# Mutating a minibinder against a CENP-V/GFA domain

The target is a CENP-V/GFA domain-containing protein from Hypocreales.

Target sequence: MATLAEGIPTLTGSCLCGSIKYQVTFPEESQWPPPSSACQCKMCRKFTASLIAQFLAIKIAMLTPEFSTFDTFREYESSVGVFRGFCIACGSSLSWRSLSFPDVVDIFIGTLDEKWLTENAYGTAKILATPNGFQAWLRHAIADVTNRLEGGVKYLGGATMEETL

Starting minibinder: GKIVELEFKGKTFRPKLPYNPALIVQDILMEFADDGIPLTEEEAEELTREVLKAAGKTDVTEEEIKRVAKRYLGNANR

In silico complex, binder last:
């Protein structure tokens, strides 16, 4: 379990233009850190324009405000009941959610404020950036480039399948 | 979670049924595309029916199955 010098942080983040701003709270110590996962499927790559999509699984009750309250927030339904959220003003990819898990939203780690990343407030950066949930679609990984993240349950394909590495 | 074994076009998959059937179908179609195994729209429809049957989903219309299978196959092949 990760330990912080100053207790449990309230995370903050935004889209590039700032029209969508959010906070994530952790009311109980056991909820920190949130599950952190990675995916290299072609859909995640196209949606995030990145080789590895990394995201935090956040209970919607811990997120303030809900993304749907923002005029610039929109979703693309990429598969039935699967929604990929973004800002229509600046194009930032923010979120992924499925109706199978209606109480959870995945939030892309790159939308967190730099306070929690490069500035490493309360020692959060390594904790948030190191998978502890899963790494999916490693069959797409680029050898010696995108296959170097340690941690989490590793899948050649989707986390929807039993077989792990 | 319940895990089943599903065989389709000579490949075996072990999906976790608590997951959304649409996610399972999308993932399987991406594996076929990765392997260079061409699937027809009819084959994608059949895969969708097999996954829905395994998940106990019996109330999805043929029109919906055809529409979503075509979309998922397109996603997998782009």
């Amino acid at each position: 379990m990760a330990t912080l010098a100053e207790g449990i942080p309230t995370l903050t983040g935004s889209c590039l233009c700032g029209s969508i701003k959010y906070q994530v709270t952790f009311p109980e110590e056991s909820q920190w850190p949130p599950p952190s996962s990675a995916c290299q499927c072609k859909m995640c790559r196209k949606f995030t324009a990145s080789l590895i999509a990394q995201f935090l699984a956040i209970k919607i009750a811990m997120l303030t405000p809900e993304f749907s309250t923002f005029d610039t927030f929109r979703e693309y339904e990429s598969s039935v009941g699967v929604f990929r959220g973004f800002c229509i003003a600046c194009g930032s990819s923010l979120s992924w959610r499925s109706l199978s898990f209606p109480d959870v939203v995945d939030i892309f780690i790159g939308t967190l404020d730099e306070k929690w990343l490069t500035e490493n407030a309360y020692g959060t950066a390594k904790i948030l950036a190191t998978p502890n949930g899963f790494q999916a679609w490693l069959r797409h990984a680029i050898a010696d480039v995108t296959n170097r993240l340690e941690g989490g349950v590793k899948y050649l394909g989707g986390a929807t399948m039993e077989e792990t590495l | 979670g319940k895990i089943v074994e599903l065989e389709f076009k000579g490949k075996t998959f072990r999906p976790k049924l608590p997951y959304n059937p649409a996610l399972i179908v999308q993932d399987i179609l991406m594996e076929f595309a990765d392997d260079g195994i061409p699937l027809t729209e009819e084959e994608a429809e059949e895969l969708t029916r097999e996954v829905l049957k395994a998940a106990g989903k019996t109330d999805v219309t043929e029109e919906e199955i055809k529409r979503v299978a075509k979309r998922y196959l397109g996603n997998a092949n782009r």

All structures and binding effects here are model predictions, and experiments might show otherwise.

## D34R+N75R

In the binder's first helix, Asp34 forms a salt bridge with target Arg139 and a hydrogen bond with His140. Binder Asn75, in the third helix, touches target Met43 and hydrogen-bonds to the Ser78 backbone. The double mutant is strongly disfavored by the calculation and has no reliable bound arrangement. Arg34 would plausibly repel target Arg139, although either mutation could be responsible.

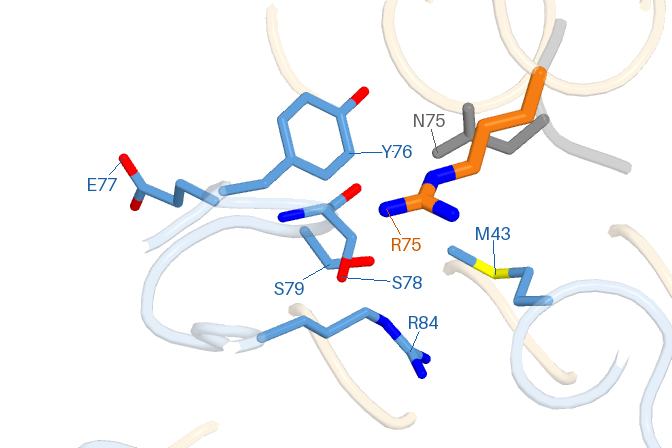
N75R is overlaid on the earlier pose near target Met43 and Ser78, with the old side chain gray, the new one orange and target residues blue. Here and below, any dashes link polar atoms that lie close in one sampled model; the text counts only contacts that most of the models share.

## L23F

Leu23, in the binder's first helix, rests against target Val82 and Trp96. Phenylalanine is predicted to bind worse. It keeps Trp96 and reaches Thr160 but leaves Val82, while binder Asn20 and Ala22 lose target Val80. The bulky ring may displace its neighbors.

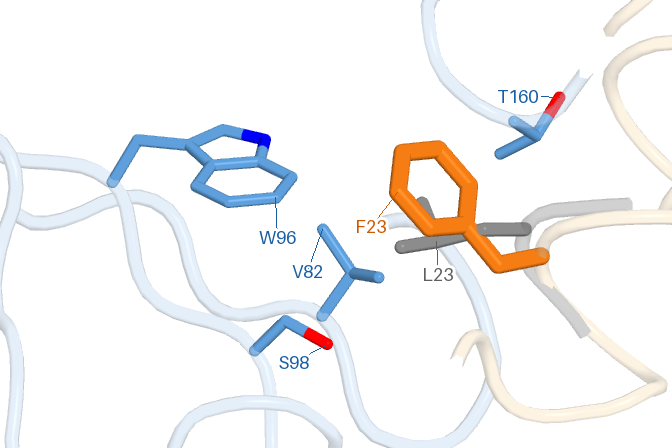
L23F is shown with target Val82, Trp96, Ser98 and Thr160.

## T40S

Binder Thr40 lies in a loop, without lasting target contact. Serine is predicted to be advantageous, and this mutant becomes the incumbent. Ser40 makes no lasting contact either, so the interface does not explain the gain.

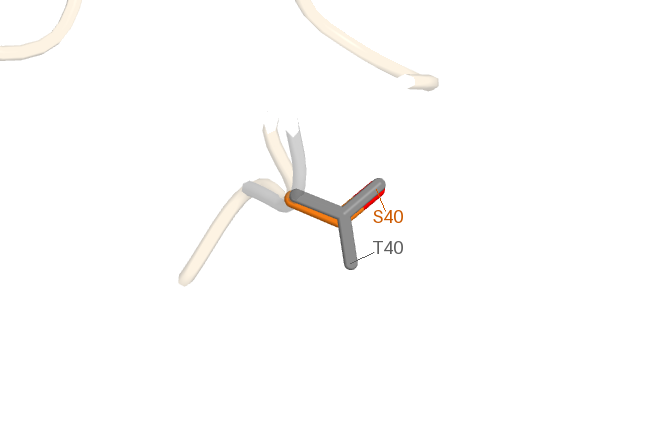
T40S is shown, with no target residue close enough to draw.

## L23E

An acid replaces binder Leu23, the nonpolar partner of target Val82 and Trp96. Predicted binding is far worse, with no dependable placement of the binder. Bringing a charge against these residues may be costly in this background.

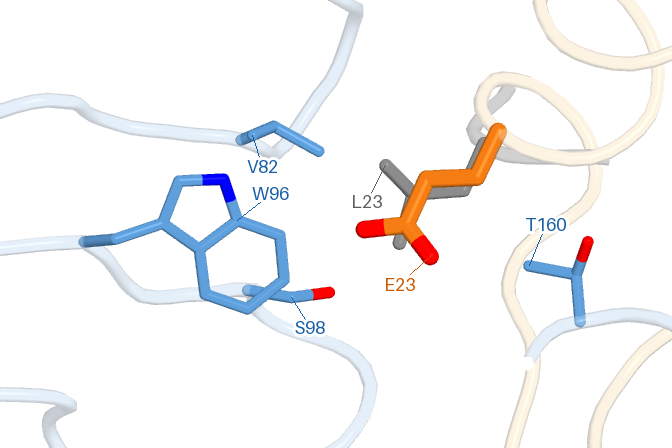
L23E is overlaid on the earlier pose beside target Val82 and Trp96.

## R14L+K16A+R71E+R78I

On the binder's second strand, Arg14 pairs with target Glu162 through both backbone and charge, while Lys16 hydrogen-bonds to target Tyr155, Ala159, Thr160 and Met161. Binder Arg71, in the third helix, bonds to the target's Glu77 backbone, and the terminal Arg78 grazes target Lys42. The calculation strongly disfavors this mutant and finds no convincing complex. Losing the strand's polar side chains is a likely cause, though none is tested separately.

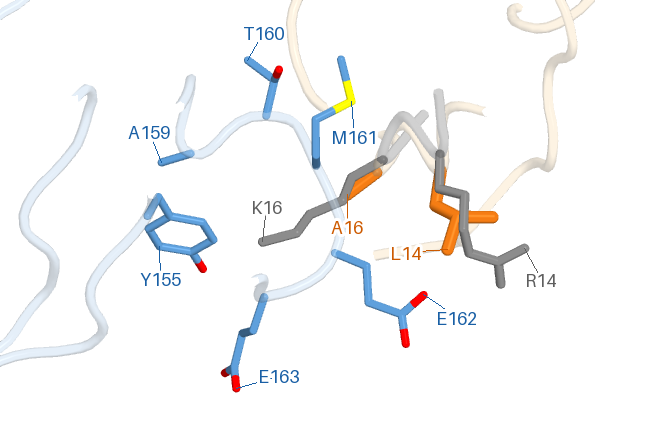
K16A and R14L are shown with target Tyr155 and Ala159 through Glu163.

## Y19F+R71F

Tyr19, in a binder loop, lies against target Phe101, Ala159 and Thr160; binder Arg71 contacts target Glu77 and Ser78. The pair is predicted to be very damaging, and the binder's position becomes uncertain. Both mutations remove polar groups, but their effects cannot be separated here.

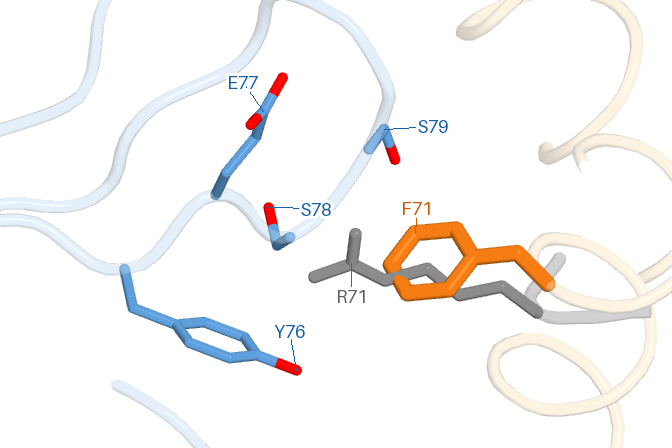
R71F is shown with target Tyr76, Glu77, Ser78 and Ser79.

## Y19F

This mutant removes only the hydroxyl of binder Tyr19, whose ring meets target Phe101, Ala159 and Thr160. It is predicted to bind far worse, again without a trustworthy complex. Y19F could therefore account for the preceding result. The contacts do not say why, since the hydroxyl has no identified hydrogen bond to the target.

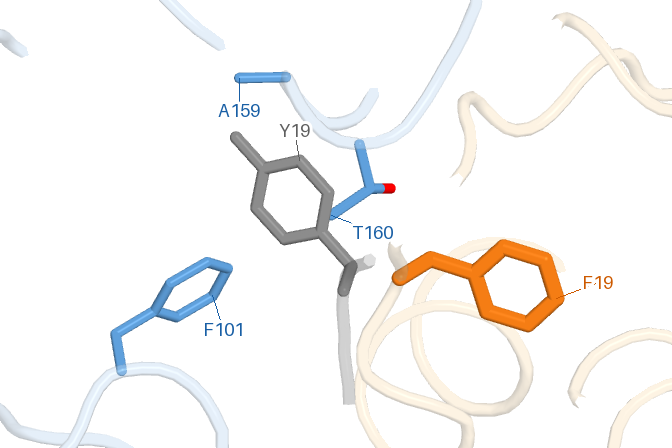
Y19F is shown with target Phe101, Ala159 and Thr160.

## P15I+Y19F+N20V

Binder Pro15, on the second strand, touches target Met161, and Tyr19 sits against target Phe101, Ala159 and Thr160. Beside it, binder Asn20 hydrogen-bonds to the target's Val80 backbone and to Ser100. The calculation favors the combination, which becomes the incumbent.

Ile15 and Phe19 keep their predecessors' partners. Val20 gives up the Val80 bond but keeps its backbone bond to Ser100 and packs against Leu99 and Ser100. This added nonpolar contact may help, although P15I could also contribute. The effect of Y19F evidently depends on its neighbors.

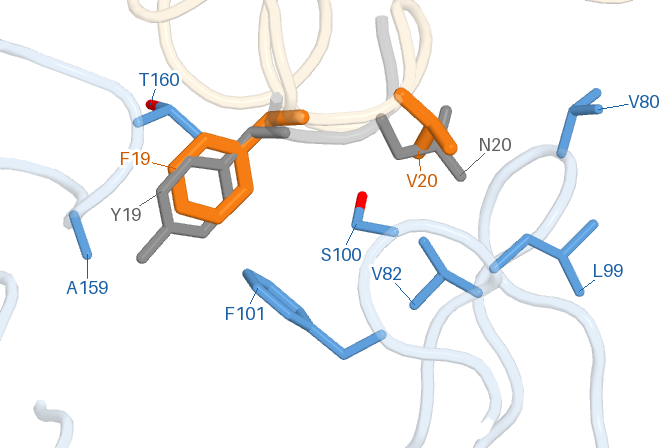
Y19F and N20V are shown with target Val80, Leu99, Ser100, Phe101 and Thr160.

## I3V+R67Y

Ile3, on the binder's first strand, touches target Glu162, and Arg67, in its third helix, brushes target Val80. The mutant is predicted to bind much worse. Val3 retains Glu162, but Tyr67 has no stable partner and binder Val68 loses Val80. The third helix may sit less snugly.

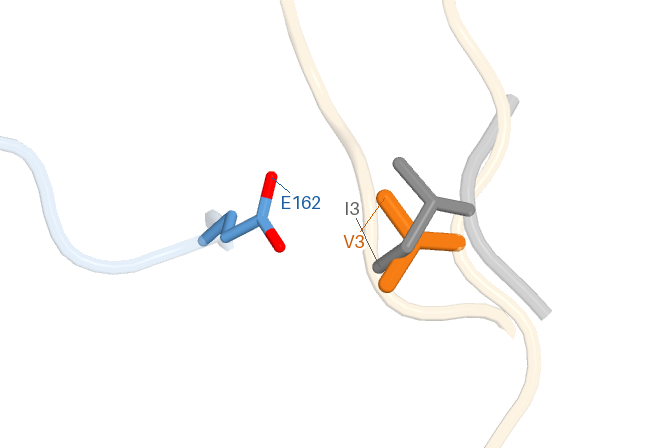
I3V is shown with target Glu162.

## I3V+L23E+K57V

Binder Ile3 meets target Glu162, Leu23 meets target Val82 and Trp96, and Lys57 occupies a loop away from the interface. Together the mutations are strongly disfavored by the calculation. Val3 and Glu23 preserve the old contacts, and Glu23 adds a hydrogen bond to target Ser98. However, binder Phe19 loses Phe101 and Ala159, and binder Lys16 loses its bond to Met161. These losses may outweigh the new bond.

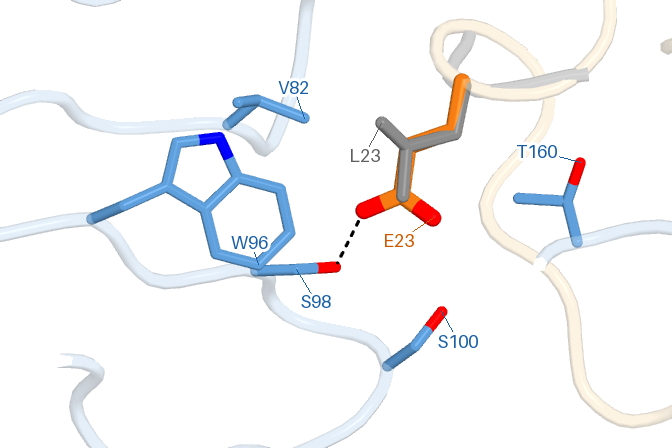
L23E is shown with target Val82, Trp96, Ser98 and Ser100.

## F13W+E31S

Phe13, on the binder's second strand, touches target Met161. Glu31, in its first helix, lies against target Trp137 and pairs with Arg139. The change is predicted to be severely damaging. Trp13 retains Met161, whereas Ser31 scarcely reaches either partner. The missing salt bridge is the likelier explanation, though it is not isolated.

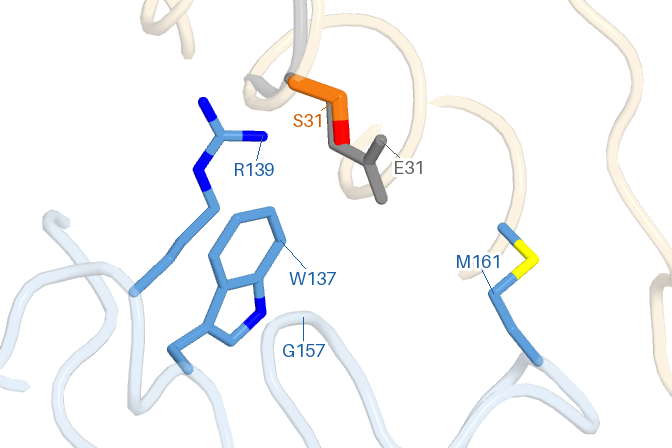
E31S is shown with target Trp137, Arg139, Gly157 and Met161.

## P18E+L23E

Pro18, in a binder loop, skims target Ser100, while Leu23 contacts target Val82 and Trp96. This mutant is predicted to bind better and takes over as the incumbent.

Glu18 only grazes Ser100 and Phe101. Glu23 keeps leucine's contacts and hydrogen-bonds to both Ser98 and Ser100, while target Met161 trades binder Ile15 for Glu31. Two hydroxyl partners may compensate for sheltering the carboxylate, and removing proline may let the loop adjust. Neither mutation can be credited alone.

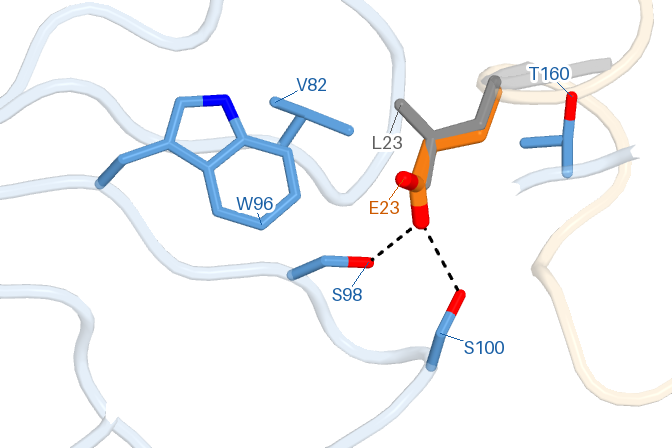
L23E is shown with target Val82, Trp96, Ser98 and Ser100.

## K57V+R67Y+R71F

Binder Lys57 and Arg67 have no persistent target contact, and Arg71 now only brushes target Glu77 and Ser78. Predicted binding falls sharply. Val57 and Tyr67 find no partners, Phe71 packs against Ser78, and binder Ala22 loses target Ser79 as Tyr72 gains Val80. These small shifts do not explain so large a decline.

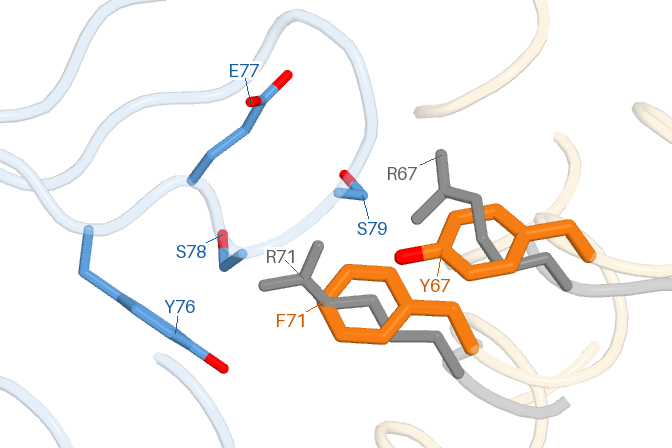
R71F and R67Y are shown with target Tyr76 through Ser79.

## R14E+F19L

Binder Arg14 forms a salt bridge with target Glu162, and Phe19 lies against target Phe101, Ala159 and Thr160. The mutant is heavily disfavored by the calculation, with no settled binding mode. Glu14 would face another acid, and leucine may cover the ring's site poorly.

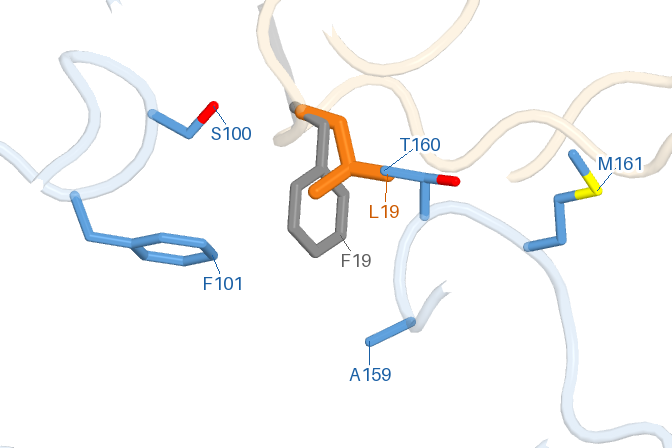
F19L is overlaid on the earlier pose near target Phe101, Ala159 and Thr160.

## V20F+D27E+M30E+E31R

Binder Val20 contacts target Leu99 and Ser100. Along the binder's first helix, Asp27, Met30 and Glu31 all touch target Trp137; Asp27 also bonds to Thr160, Met30 meets Lys42 and Met43, and Glu31 pairs with Arg139. The mutant is predicted to bind far worse.

Phe20 reaches target Val80, Glu27 adds hydrogen bonds to the Gly158 and Thr160 backbones, and Glu30 pairs with Lys42 but leaves Met43. Arg31, however, puts positive charge beside Arg139. That repulsion may override the new contacts.

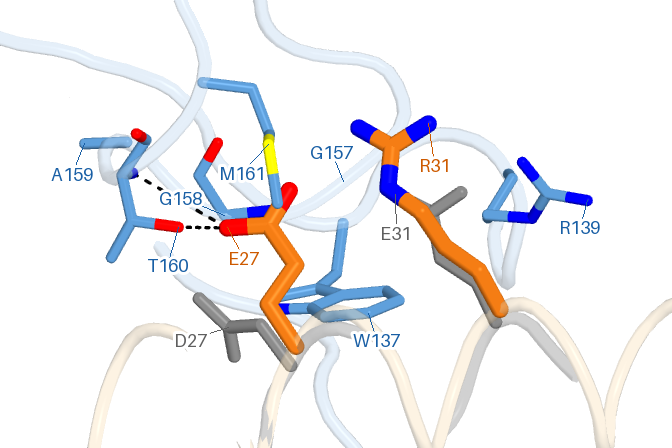
D27E and E31R are shown with target Trp137, Arg139, Gly158 and Thr160.

## I3V+P38E+R71F+Y72S

Binder Ile3 touches target Glu162, and Pro38 sits in a loop outside the interface. In the binder's third helix, Arg71 grazes target Glu77 and Ser78, and Tyr72 rests on Ser79. The combination is predicted to be advantageous and replaces the incumbent.

Val3 keeps Glu162, while Glu38 and Ser72 make no lasting contact. Phe71 now spans Ser78, Ser79 and Val80, although binder Glu23 leaves target Trp96 and gains Thr160. Shrinking residue 72 may make room for the ring, which reached only Ser78 when Tyr72 was present.

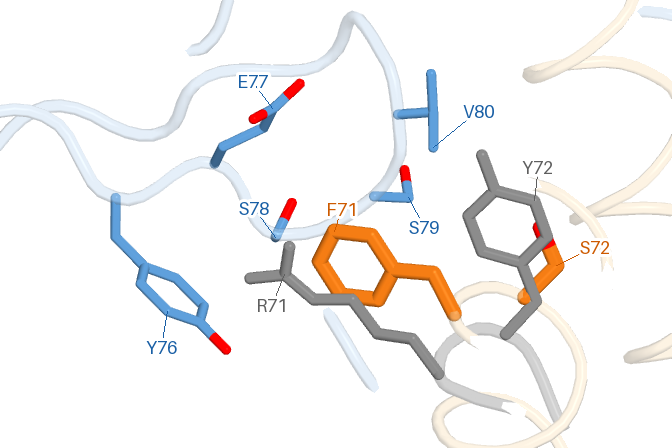
R71F and Y72S are shown with target Tyr76 through Val80.

## The resulting design

The best design carries I3V+P15I+P18E+Y19F+N20V+L23E+P38E+T40S+R71F+Y72S. It is predicted to bind far better than the starting minibinder, with a well-defined interface.

Final sequence: GKVVELEFKGKTFRIKLEFVPAEIVQDILMEFADDGIELSEEEAEELTREVLKAAGKTDVTEEEIKRVAKFSLGNANR

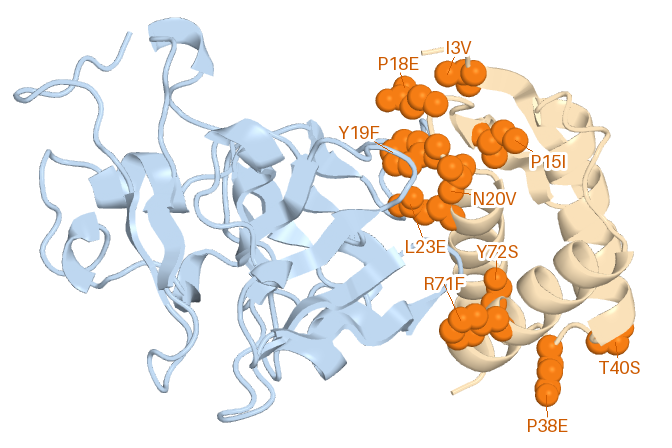
The final complex shows the target in pale blue, the binder in pale orange and the mutated side chains as orange spheres.

## What the target asks of a binder

The predictions favor acids at binder positions 31, 34 and 35, facing target Arg139, with Asp27 and Met30 against target Trp137. They also favor a strand bearing Arg14, opposite target Glu162, and Lys16, bonded to target Tyr155, Ala159 and Thr160. Every mutant altering residue 14, 16, 31 or 34 fares far worse, though always with other mutations present. Charge reversals facing Arg139 or Glu162 are best avoided.

Elsewhere, the computed preferences depend on context. The favored binder loop has an aromatic ring at 19 against target Phe101 and a compact nonpolar residue at 20 against target Leu99. Binder position 23 accepts leucine, or glutamate when it reaches both target Ser98 and Ser100, but phenylalanine is disfavored. Binder Phe71 suits the target's Ser78 to Val80 stretch when accompanied by a small residue at 72. Tyr67 and Val57 appear only in disfavored mutants. Because Y19F, L23E and R71F each occur in both favored and disfavored designs, they are best judged together with their neighbors.